User: How does a small helical protein grip a site made mostly of loops, where lysines, acidic groups and hydrophobic side chains lie side by side? The target is the ethanolamine utilization protein EutQ from Bacillaceae, and the binder is an 80-residue minibinder.

Target sequence: MSEKKKGVKKMSKALSKDNYTYLSRKPGIQLIRAGSYEKKELNTVLGIPEVKAQILDFPITENKEAITLGLYSMQKATKGFDFKHDFLEIQTVISGKFVLSDDQENNFVAEAGDVVVISPGTTVTFHGESDGEAVYIKHILPEPAFV

Starting binder: NPQEEADIAEIQDLRSQLTRVRRRIYDLQDEMDRLEEIGDVSDDEQAYYNYLEIELIAAQQLRARLQQRLEQVVARRMGQ

This is the structural model for those sequences.
């Protein structure tokens, strides 16, 4: 004698989820070829036309395990910007330099080979003197404007 | 100038709020996905799912309002 099973009844049509391709959904290694991507301009997202920065998020894992990889670049400009990090981020400088300060009275220049660890709750200032490229990993879902 | 500083601060605040509401939307959707895999749903589980649906709709509406305001302020800053 079979039991009848009753799944959840939905009140309305399904609301769509973000349709990102997360790179870490199955076992294996993945390669992101240098030059296979086009970064987005950050100034329009920040509302600061003078900023010269480009950014691109790659979704890696979703939800509670949310790891996002990203590519980031700046060129010398008359203005920098502040960015509040409500998440952990690790940046590795690939080339050039980043002139950084935070809301905890820290200041430094990060150069190629340096690693910057940004703890949650930090507001970082990326100064306009920055001129470099970096890779970052952040513990948060991708920013839609950066995908 | 004071208006520029206020607009930049508003953009930062709106983006922070959007981050929080998007996290909430993902959490709601994740829990709804879990419930959708139950083959024999109790009345209590169905009521919880209905609650999550209402919460999801409200969160999506908030996200849309925040996004619209963000786009408005950004456009003003960018000269549009």
């Amino acid at each position: 004698m079979s039991e009848k099973k009753k799944g959840v009844k939905k009140m309305s049509k399904a609301l769509s989820k973000d349709n990102y391709t997360y790179l870490s959904r199955k076992p294996g290694i993945q390669l992101i070829r240098a030059g296979s991507y086009e970064k987005k301009e950050l100034n329009t997202v920040l509302g600061i036309p003078e900023v010269k920065a480009q950014i691109l998020d790659f979704p890696i894992t979703e939800n509670k395990e949310a790891i996002t990889l990203g590519l980031y670049s700046m060129q010398k400009a008359t203005k920098g910007f502040d960015f509040k990090h409500d998440f952990l981020e690790i940046q590795t400088v690939i080339s050039g330099k980043f002139v950084l300060s935070d809301d905890q009275e820290n200041n430094f220049v990060a150069e190629a080979g340096d690693v910057v660890v940004i703890s949650p709750g930090t507001t970082v200032t990326f100064h306009g003197e920055s001129d470099g490229e970096a890779v970052y990993i952040k513990h948060i879902l991708p920013e839609p404007a950066f995908v | 100038n004071p208006q520029e500083e206020a607009d930049i601060a508003e953009i930062q605040d709106l983006r922070s709020q959007l981050t929080r509401v998007r996290r909430r939307i993902y959490d709601l959707q994740d829990e709804m996905d879990r419930l959708e895999e139950i083959g024999d749903v109790s009345d209590d589980e169905q009521a919880y799912y209905n609650y999550l649906e209402i919460e999801l709709i409200a969160a999506q509406q908030l996200r849309a309002r925040l996004q619209q305001r963000l786009e408005q302020v950004v456009a003003r800053r960018m000269g549009q």

Advisor: It has to reconcile shape, charge and hydrogen bonding along two helices and their connecting loop. All structures and binding effects here are computed, not measured. Each candidate is compared with the reference, the best design so far, and every mutation is in the binder.

User: Suppose I11E were present. Would this become a poorer binder?

Advisor: Yes, a far poorer one by prediction. I11, in the first helix, rests against target L46, whereas the glutamate candidate has no reliable modelled placement. A charge probably suits that hydrophobic neighbour badly. The starting design remains the reference.

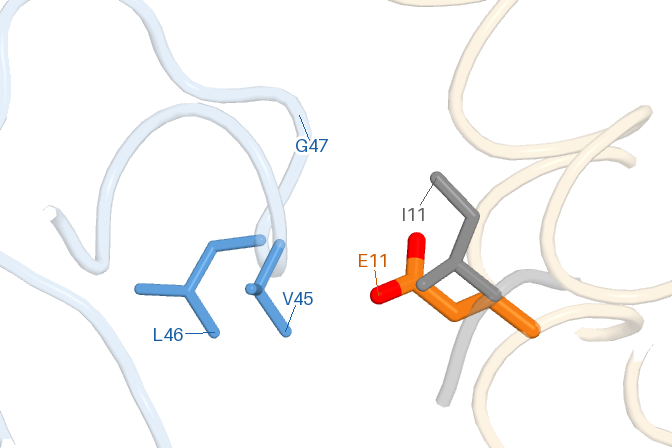
I11E near target V45, L46 and G47, with the old side chain gray, the new one orange and target residues blue. These views use one predicted model apiece and draw its polar contacts as dashes; some don't hold up in repeat predictions, and the text doesn't count them.

User: Would you expect S16K with R22E to help the binder engage the target?

Advisor: No, they should hinder engagement severely. In the first helix, S16 hydrogen-bonds to target D86, while R22 forms a salt bridge with target E143 and lies against target P144. The mutated binder cannot be positioned with confidence. Reversing the charge beside a glutamate is suspect, but this pair cannot separate the two effects. Neither is kept.

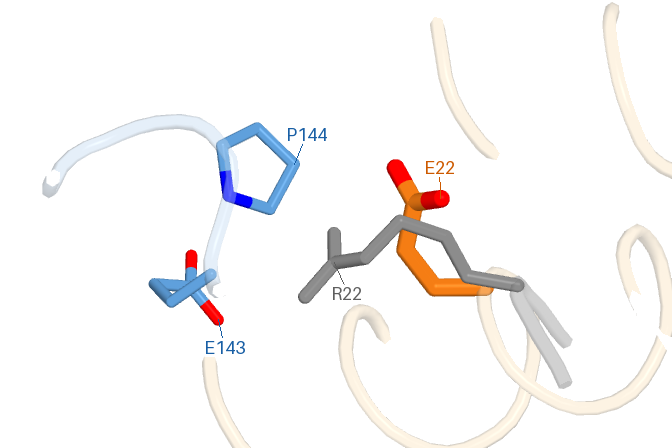
R22E with target E143 and P144.

User: What happens to binding if we go with Q29G?

Advisor: Nothing really; predicted binding is roughly unchanged. Q29, in the first helix, leans on target K17, while glycine only grazes target S16 and K17. New contacts may compensate: binder I25 and L56 meet target S16, and binder Y26 meets target K17. The reference keeps Q29.

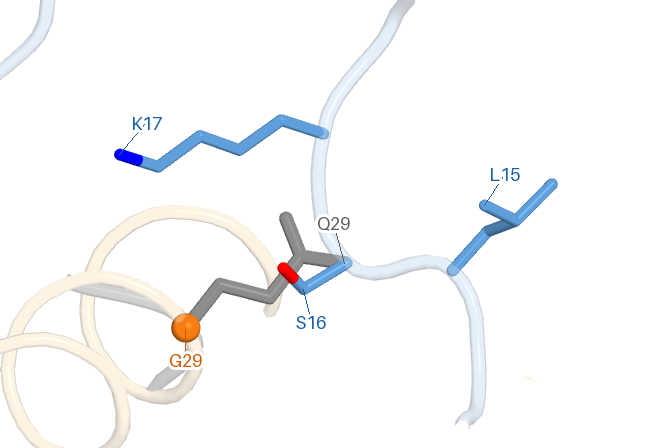
Q29G with target L15, S16 and K17.

User: True or false: V74M with R77H strengthens binding.

Advisor: False; predicted binding gets much weaker. Both sit in the second helix. Methionine, like valine, hardly reaches target T44, V45 and G47. Histidine keeps the arginine's contact with target G47 and adds a hydrogen bond to its backbone. Despite some gains elsewhere, binder I11 loses target L46 and binder M78 loses target T44, which may explain the drop. Both mutations are discarded.

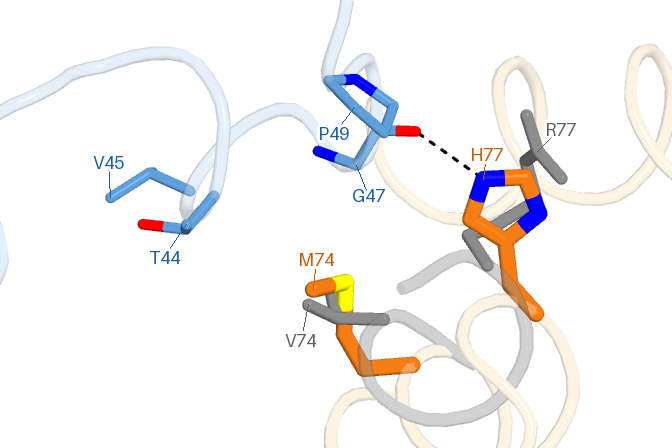
R77H and V74M with target T44, V45, G47 and P49.

User: Would Y26K with L56W be considered an affinity-maturing change?

Advisor: No, it erodes predicted affinity. Y26, in the first helix, hydrogen-bonds to target D18 and also touches target N63 and L141. Lysine keeps L141 but trades the others for a salt bridge and backbone hydrogen bond with target E62. In the second helix, W56 meets target L15 just as leucine does. The salt bridge may not replace a broad ring, though tryptophan could share the blame. The reference stands.

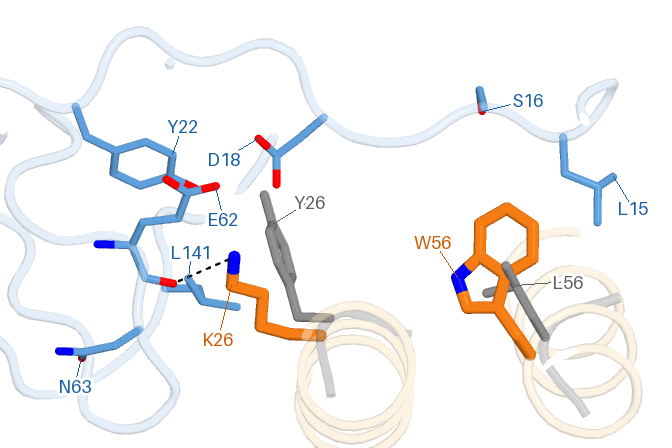
Y26K and L56W with target L15, D18, E62, N63 and L141.

User: Suppose L56M and R77L were present. Would the binder be poorer?

Advisor: Yes, it is expected to be far poorer. These second-helix residues normally contact target L15 and G47, respectively, and the candidate settles into no dependable arrangement. Both replacements of R77 accompany large losses, but each has a partner mutation, so its importance is only suggested. Neither change is retained.

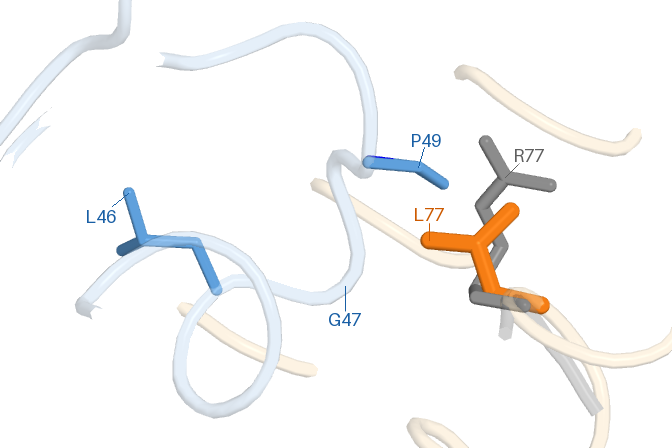
R77L with target L46, G47 and P49.

User: Would you expect D30K with D40N to help engagement?

Advisor: No, they should hinder it. D30, in the first helix, hydrogen-bonds to target N63, while lysine finds no lasting partner. Loop residue 40 only skims target K6 in either form. The lost bond is a plausible cause, as is removing two negative charges against a lysine-rich site. Both aspartates stay.

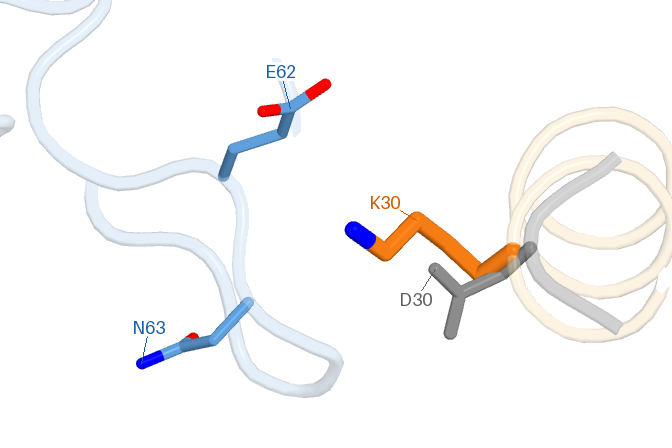
D30K with target E62 and N63.

User: What happens if we go with R22E alone?

Advisor: Predicted binding gets much weaker. The arginine's salt bridge to target E143 and contact with target P144 give way to a complex with no trustworthy geometry, plausibly through repulsion between acidic groups. R22E is thus enough for a large loss, leaving the effect of S16K unknown. R22 stays.

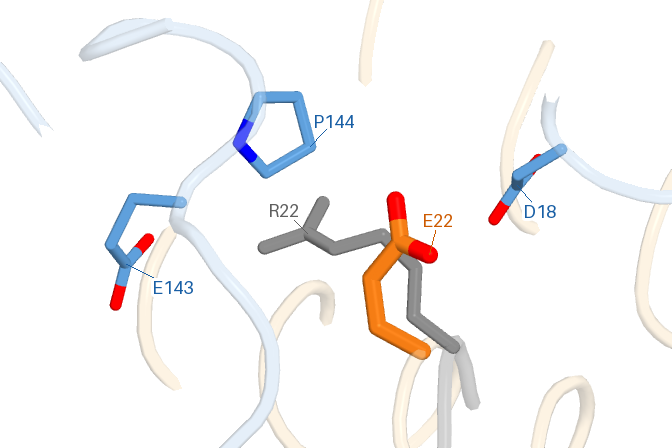
R22E with target D18, E143 and P144.

User: True or false: E53Q with M78V strengthens binding.

Advisor: False; modelled binding weakens. In the second helix, E53 lies against target K10 and M11 and hydrogen-bonds to the M11 backbone. Glutamine keeps only the contact with M11, without the bond. M78 spans target T44, G47 and P49, whereas the shorter valine just brushes P49. Either loss could matter, and both mutations are dropped.

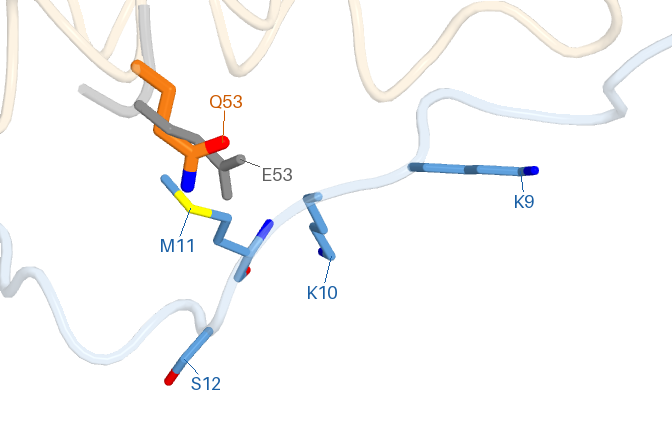
E53Q with target K9, K10, M11 and S12.

User: Would R23Y count as affinity-maturing?

Advisor: Yes, it matures predicted affinity. R23, in the first helix, scarcely meets target D86 and I140. Tyrosine nestles against target K64, I140 and L141 and hydrogen-bonds to the L141 backbone. A ring with a hydroxyl seems well matched to hydrophobic side chains beside exposed backbone. Binder R22 also shifts its salt bridge from target E143 to D18, touches target L141 and bonds to the target P142 backbone. This candidate becomes the reference.

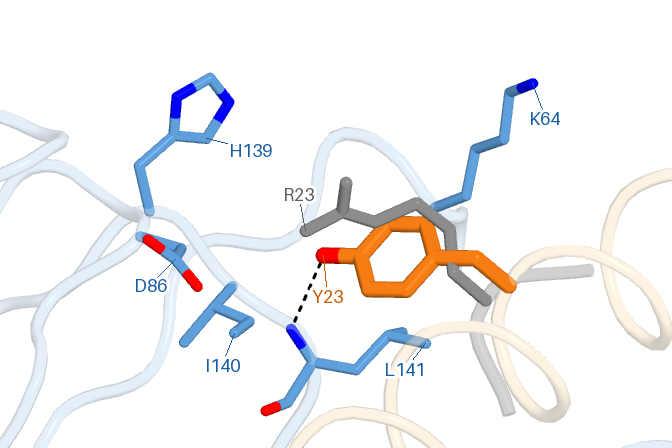
R23Y with target K64, D86, I140 and L141.

User: Suppose Q29N and M78N were added. Would the binder be poorer?

Advisor: Yes, the prediction is poorer. N29 keeps the contact with target K17 but loses the hydrogen bond Q29 now makes to target S16. N78 bonds to the target T44 backbone but gives up methionine's contacts with target N43, G47 and P49. Binder I8 and I11 also lose target I48 and L46, so the shorter side chains may loosen this hydrophobic region. Neither is adopted.

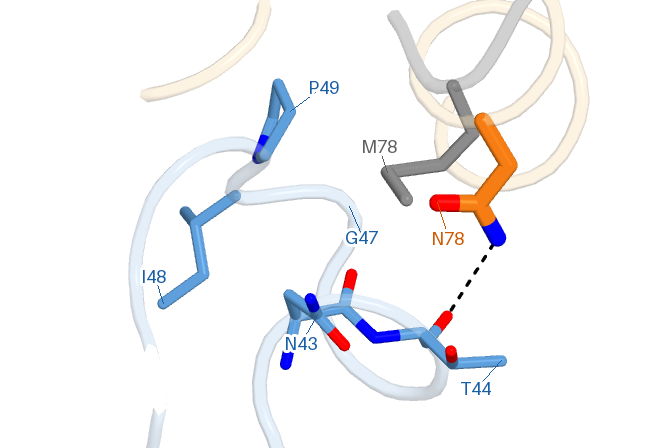
M78N with target N43, T44, G47 and P49.

User: Would you expect I11L with D33F to help engagement?

Advisor: No, they should hinder it. Leucine only brushes target L46 and G47, where isoleucine sits firmly against L46. Further along the first helix, D33 is marginally in touch with target K17, and phenylalanine holds no consistent contact. Binder R15 also loses target F83 and its salt bridge to target E143. Shape may matter at position 11 as well as hydrophobicity, though I11L is not isolated. The reference is unchanged.

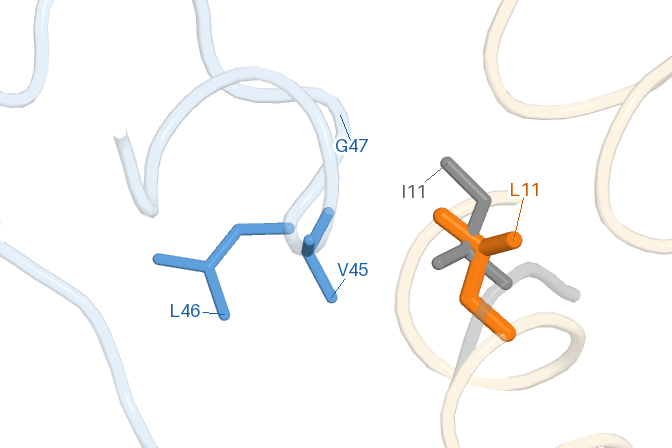
I11L with target V45, L46 and G47.

User: What happens if we go with I25L and Y26W?

Advisor: Predicted binding improves. In the first helix, leucine gives up isoleucine's contact with target S16. Tryptophan loses tyrosine's hydrogen bonds to target D18 and Y22, but keeps target K17 and L141 and adds target E62, N63 and K64. The wider ring could be responsible, although the pair alone cannot show that. Both mutations enter the reference.

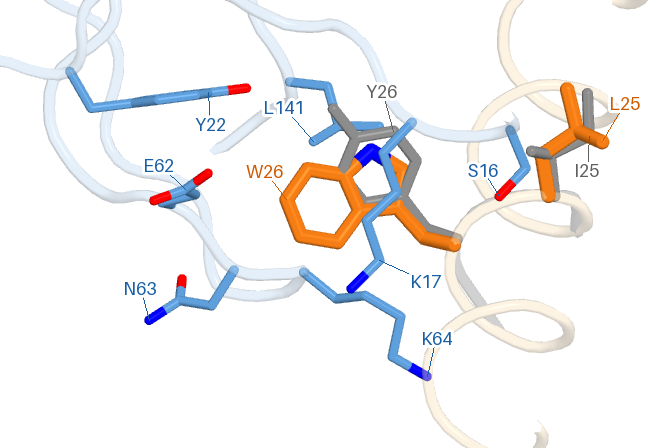
Y26W and I25L with target S16, K17, E62, N63, K64 and L141.

User: True or false: W26F strengthens binding.

Advisor: False; computed binding gets weaker. Phenylalanine retains target K17, E62 and L141 but no longer reaches target N63 and K64. Aromatic character alone seems insufficient, and the extent of tryptophan's double ring probably matters. W26 stays.

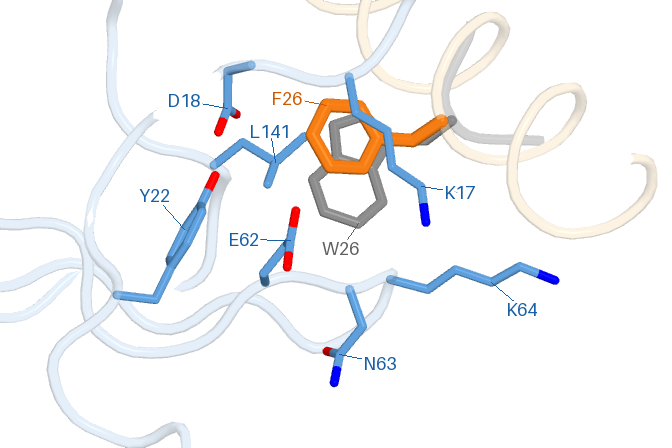
W26F with target K17, E62, N63, K64 and L141.

User: Would the reversal L25I be affinity-maturing?

Advisor: No, predicted affinity stays flat. Leucine has no persistent target contact, and isoleucine only skirts target S16 and K17. Since undoing I25L makes little difference, the earlier gain can be attributed to Y26W. The reference keeps L25.

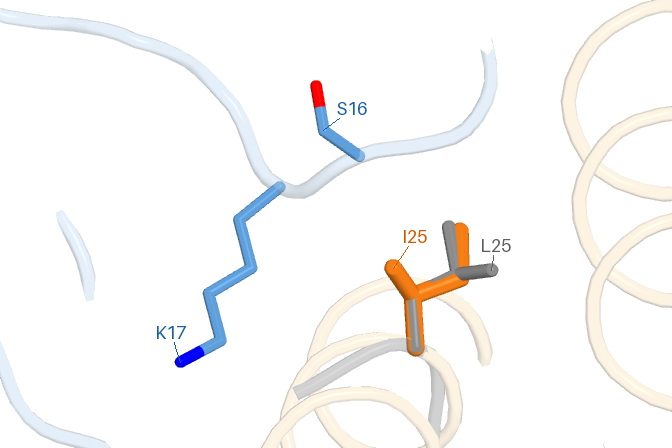
L25I with target S16 and K17.

User: Suppose R22Q and E53L were present. Would the binder be poorer?

Advisor: Yes, far poorer in the prediction. R22 pairs with target D18, lies against target L141 and P144, and bonds to the target P142 backbone. Glutamine retains only a faint touch on L141. L53 still meets target M11 but loses its backbone hydrogen bond and target K10. Binder E36 and V41 also lose their bonds to target K10 and K6. Two separate attachments seem to weaken together, and neither mutation is kept.

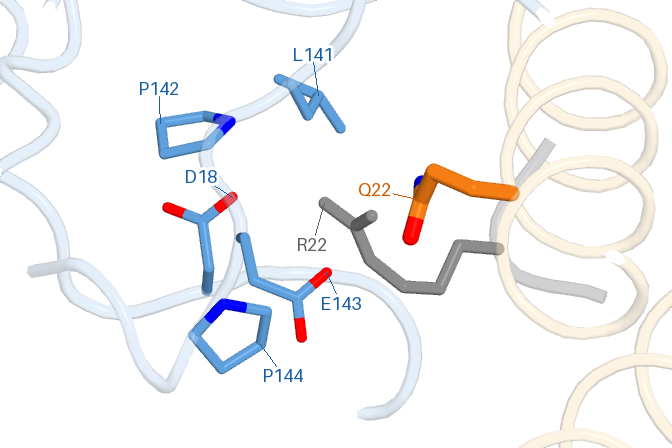
R22Q with target D18, L141, P142 and P144.

User: Would you expect R15H with V74I to help engagement?

Advisor: No, modelled engagement seems unaffected. R15, in the first helix, touches target V45 and forms a salt bridge with target E143. Histidine instead hydrogen-bonds to the V45 backbone, while I74 makes fuller contact with target V45 than valine does. Gains and losses may cancel. The reference stays as it is.

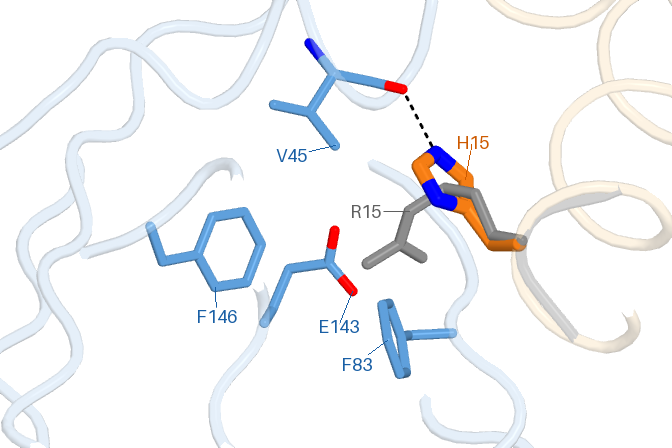
R15H with target V45, F83, E143 and F146.

User: What happens if we go with I11K and E53K?

Advisor: Predicted binding gets much weaker. K11 keeps the contact with target L46 and even bonds to its backbone, but places a charge beside a hydrophobic residue. K53 still touches target M11, yet loses the backbone bond and target K10. Binder E36 and Y49 lose target K10 too, which would fit repulsion between lysines. The blame cannot be divided, and both are discarded.

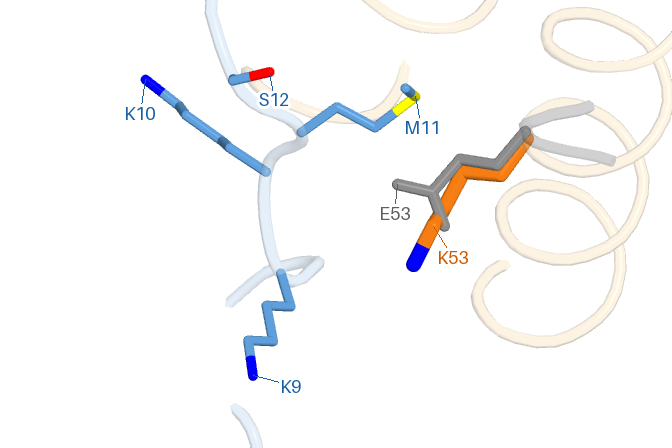
E53K with target K9, K10, M11 and S12.

User: True or false: Q29G with V74Q strengthens binding.

Advisor: True, predicted binding improves. Glycine again gives up the glutamine's contact with target K17, only grazing target S16 and K17. Where V74 hardly reaches target T44 and V45, Q74 lies against V45 and hydrogen-bonds to its backbone. That longer, polar side chain is the likelier source, since Q29G alone is neutral in the starting design, but the background differs and V74Q is never tested alone. Both mutations join the reference.

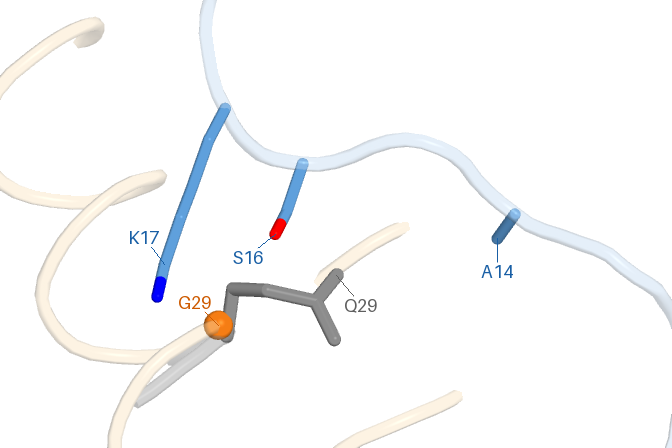
Q29G with target A14, S16 and K17.

User: Which design is best overall?

Advisor: That last candidate, carrying R23Y, I25L, Y26W, Q29G and V74Q. It is predicted to bind far better than the starting design, with a confidently modelled interface.

Final binder: NPQEEADIAEIQDLRSQLTRVRYRLWDLGDEMDRLEEIGDVSDDEQAYYNYLEIELIAAQQLRARLQQRLEQVQARRMGQ

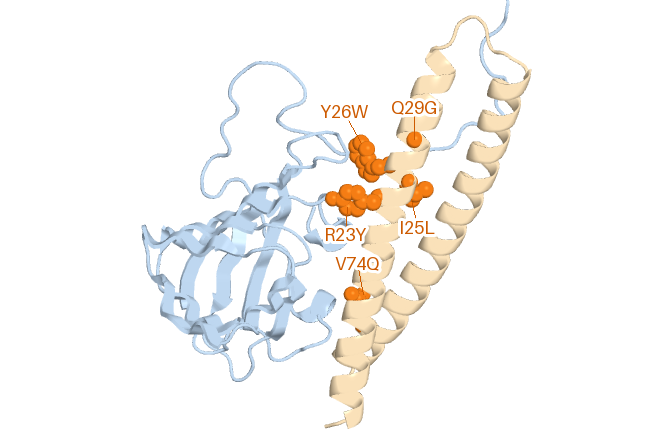
The whole final complex, with the target pale blue, the binder pale orange and side chains that differ from the start as orange spheres.

User: So what does this target want from a binder?

Advisor: The predictions favor large aromatics in the middle of the first helix: tyrosine at 23 against target K64, I140 and L141, and tryptophan at 26 spanning target K17, E62 to K64 and L141. Beside them they favor arginine at 22, reaching target L141, P142 and P144. These positions have the clearest evidence.

Around target residues 43 to 49, they favor isoleucine at binder position 11 and, judging from paired mutations, glutamine at 74 for a backbone hydrogen bond, with the long R77 and M78 retained. Toward the target's lysine-rich N-terminal stretch, they favor acidic side chains: binder D30 and D33 pair with target K17, binder E36 pairs with target K10, and binder E53 bonds to the target M11 backbone. Binder positions 25 and 29 appear more tolerant.

The predictions argue against glutamate at binder position 11 or 22 and against shrinking W26 to phenylalanine. Less directly, they argue against lysine at 11, 26 or 30, replacing E53 and shortening M78. A new hydrogen bond or salt bridge does not ensure better predicted binding when the surrounding contacts are lost.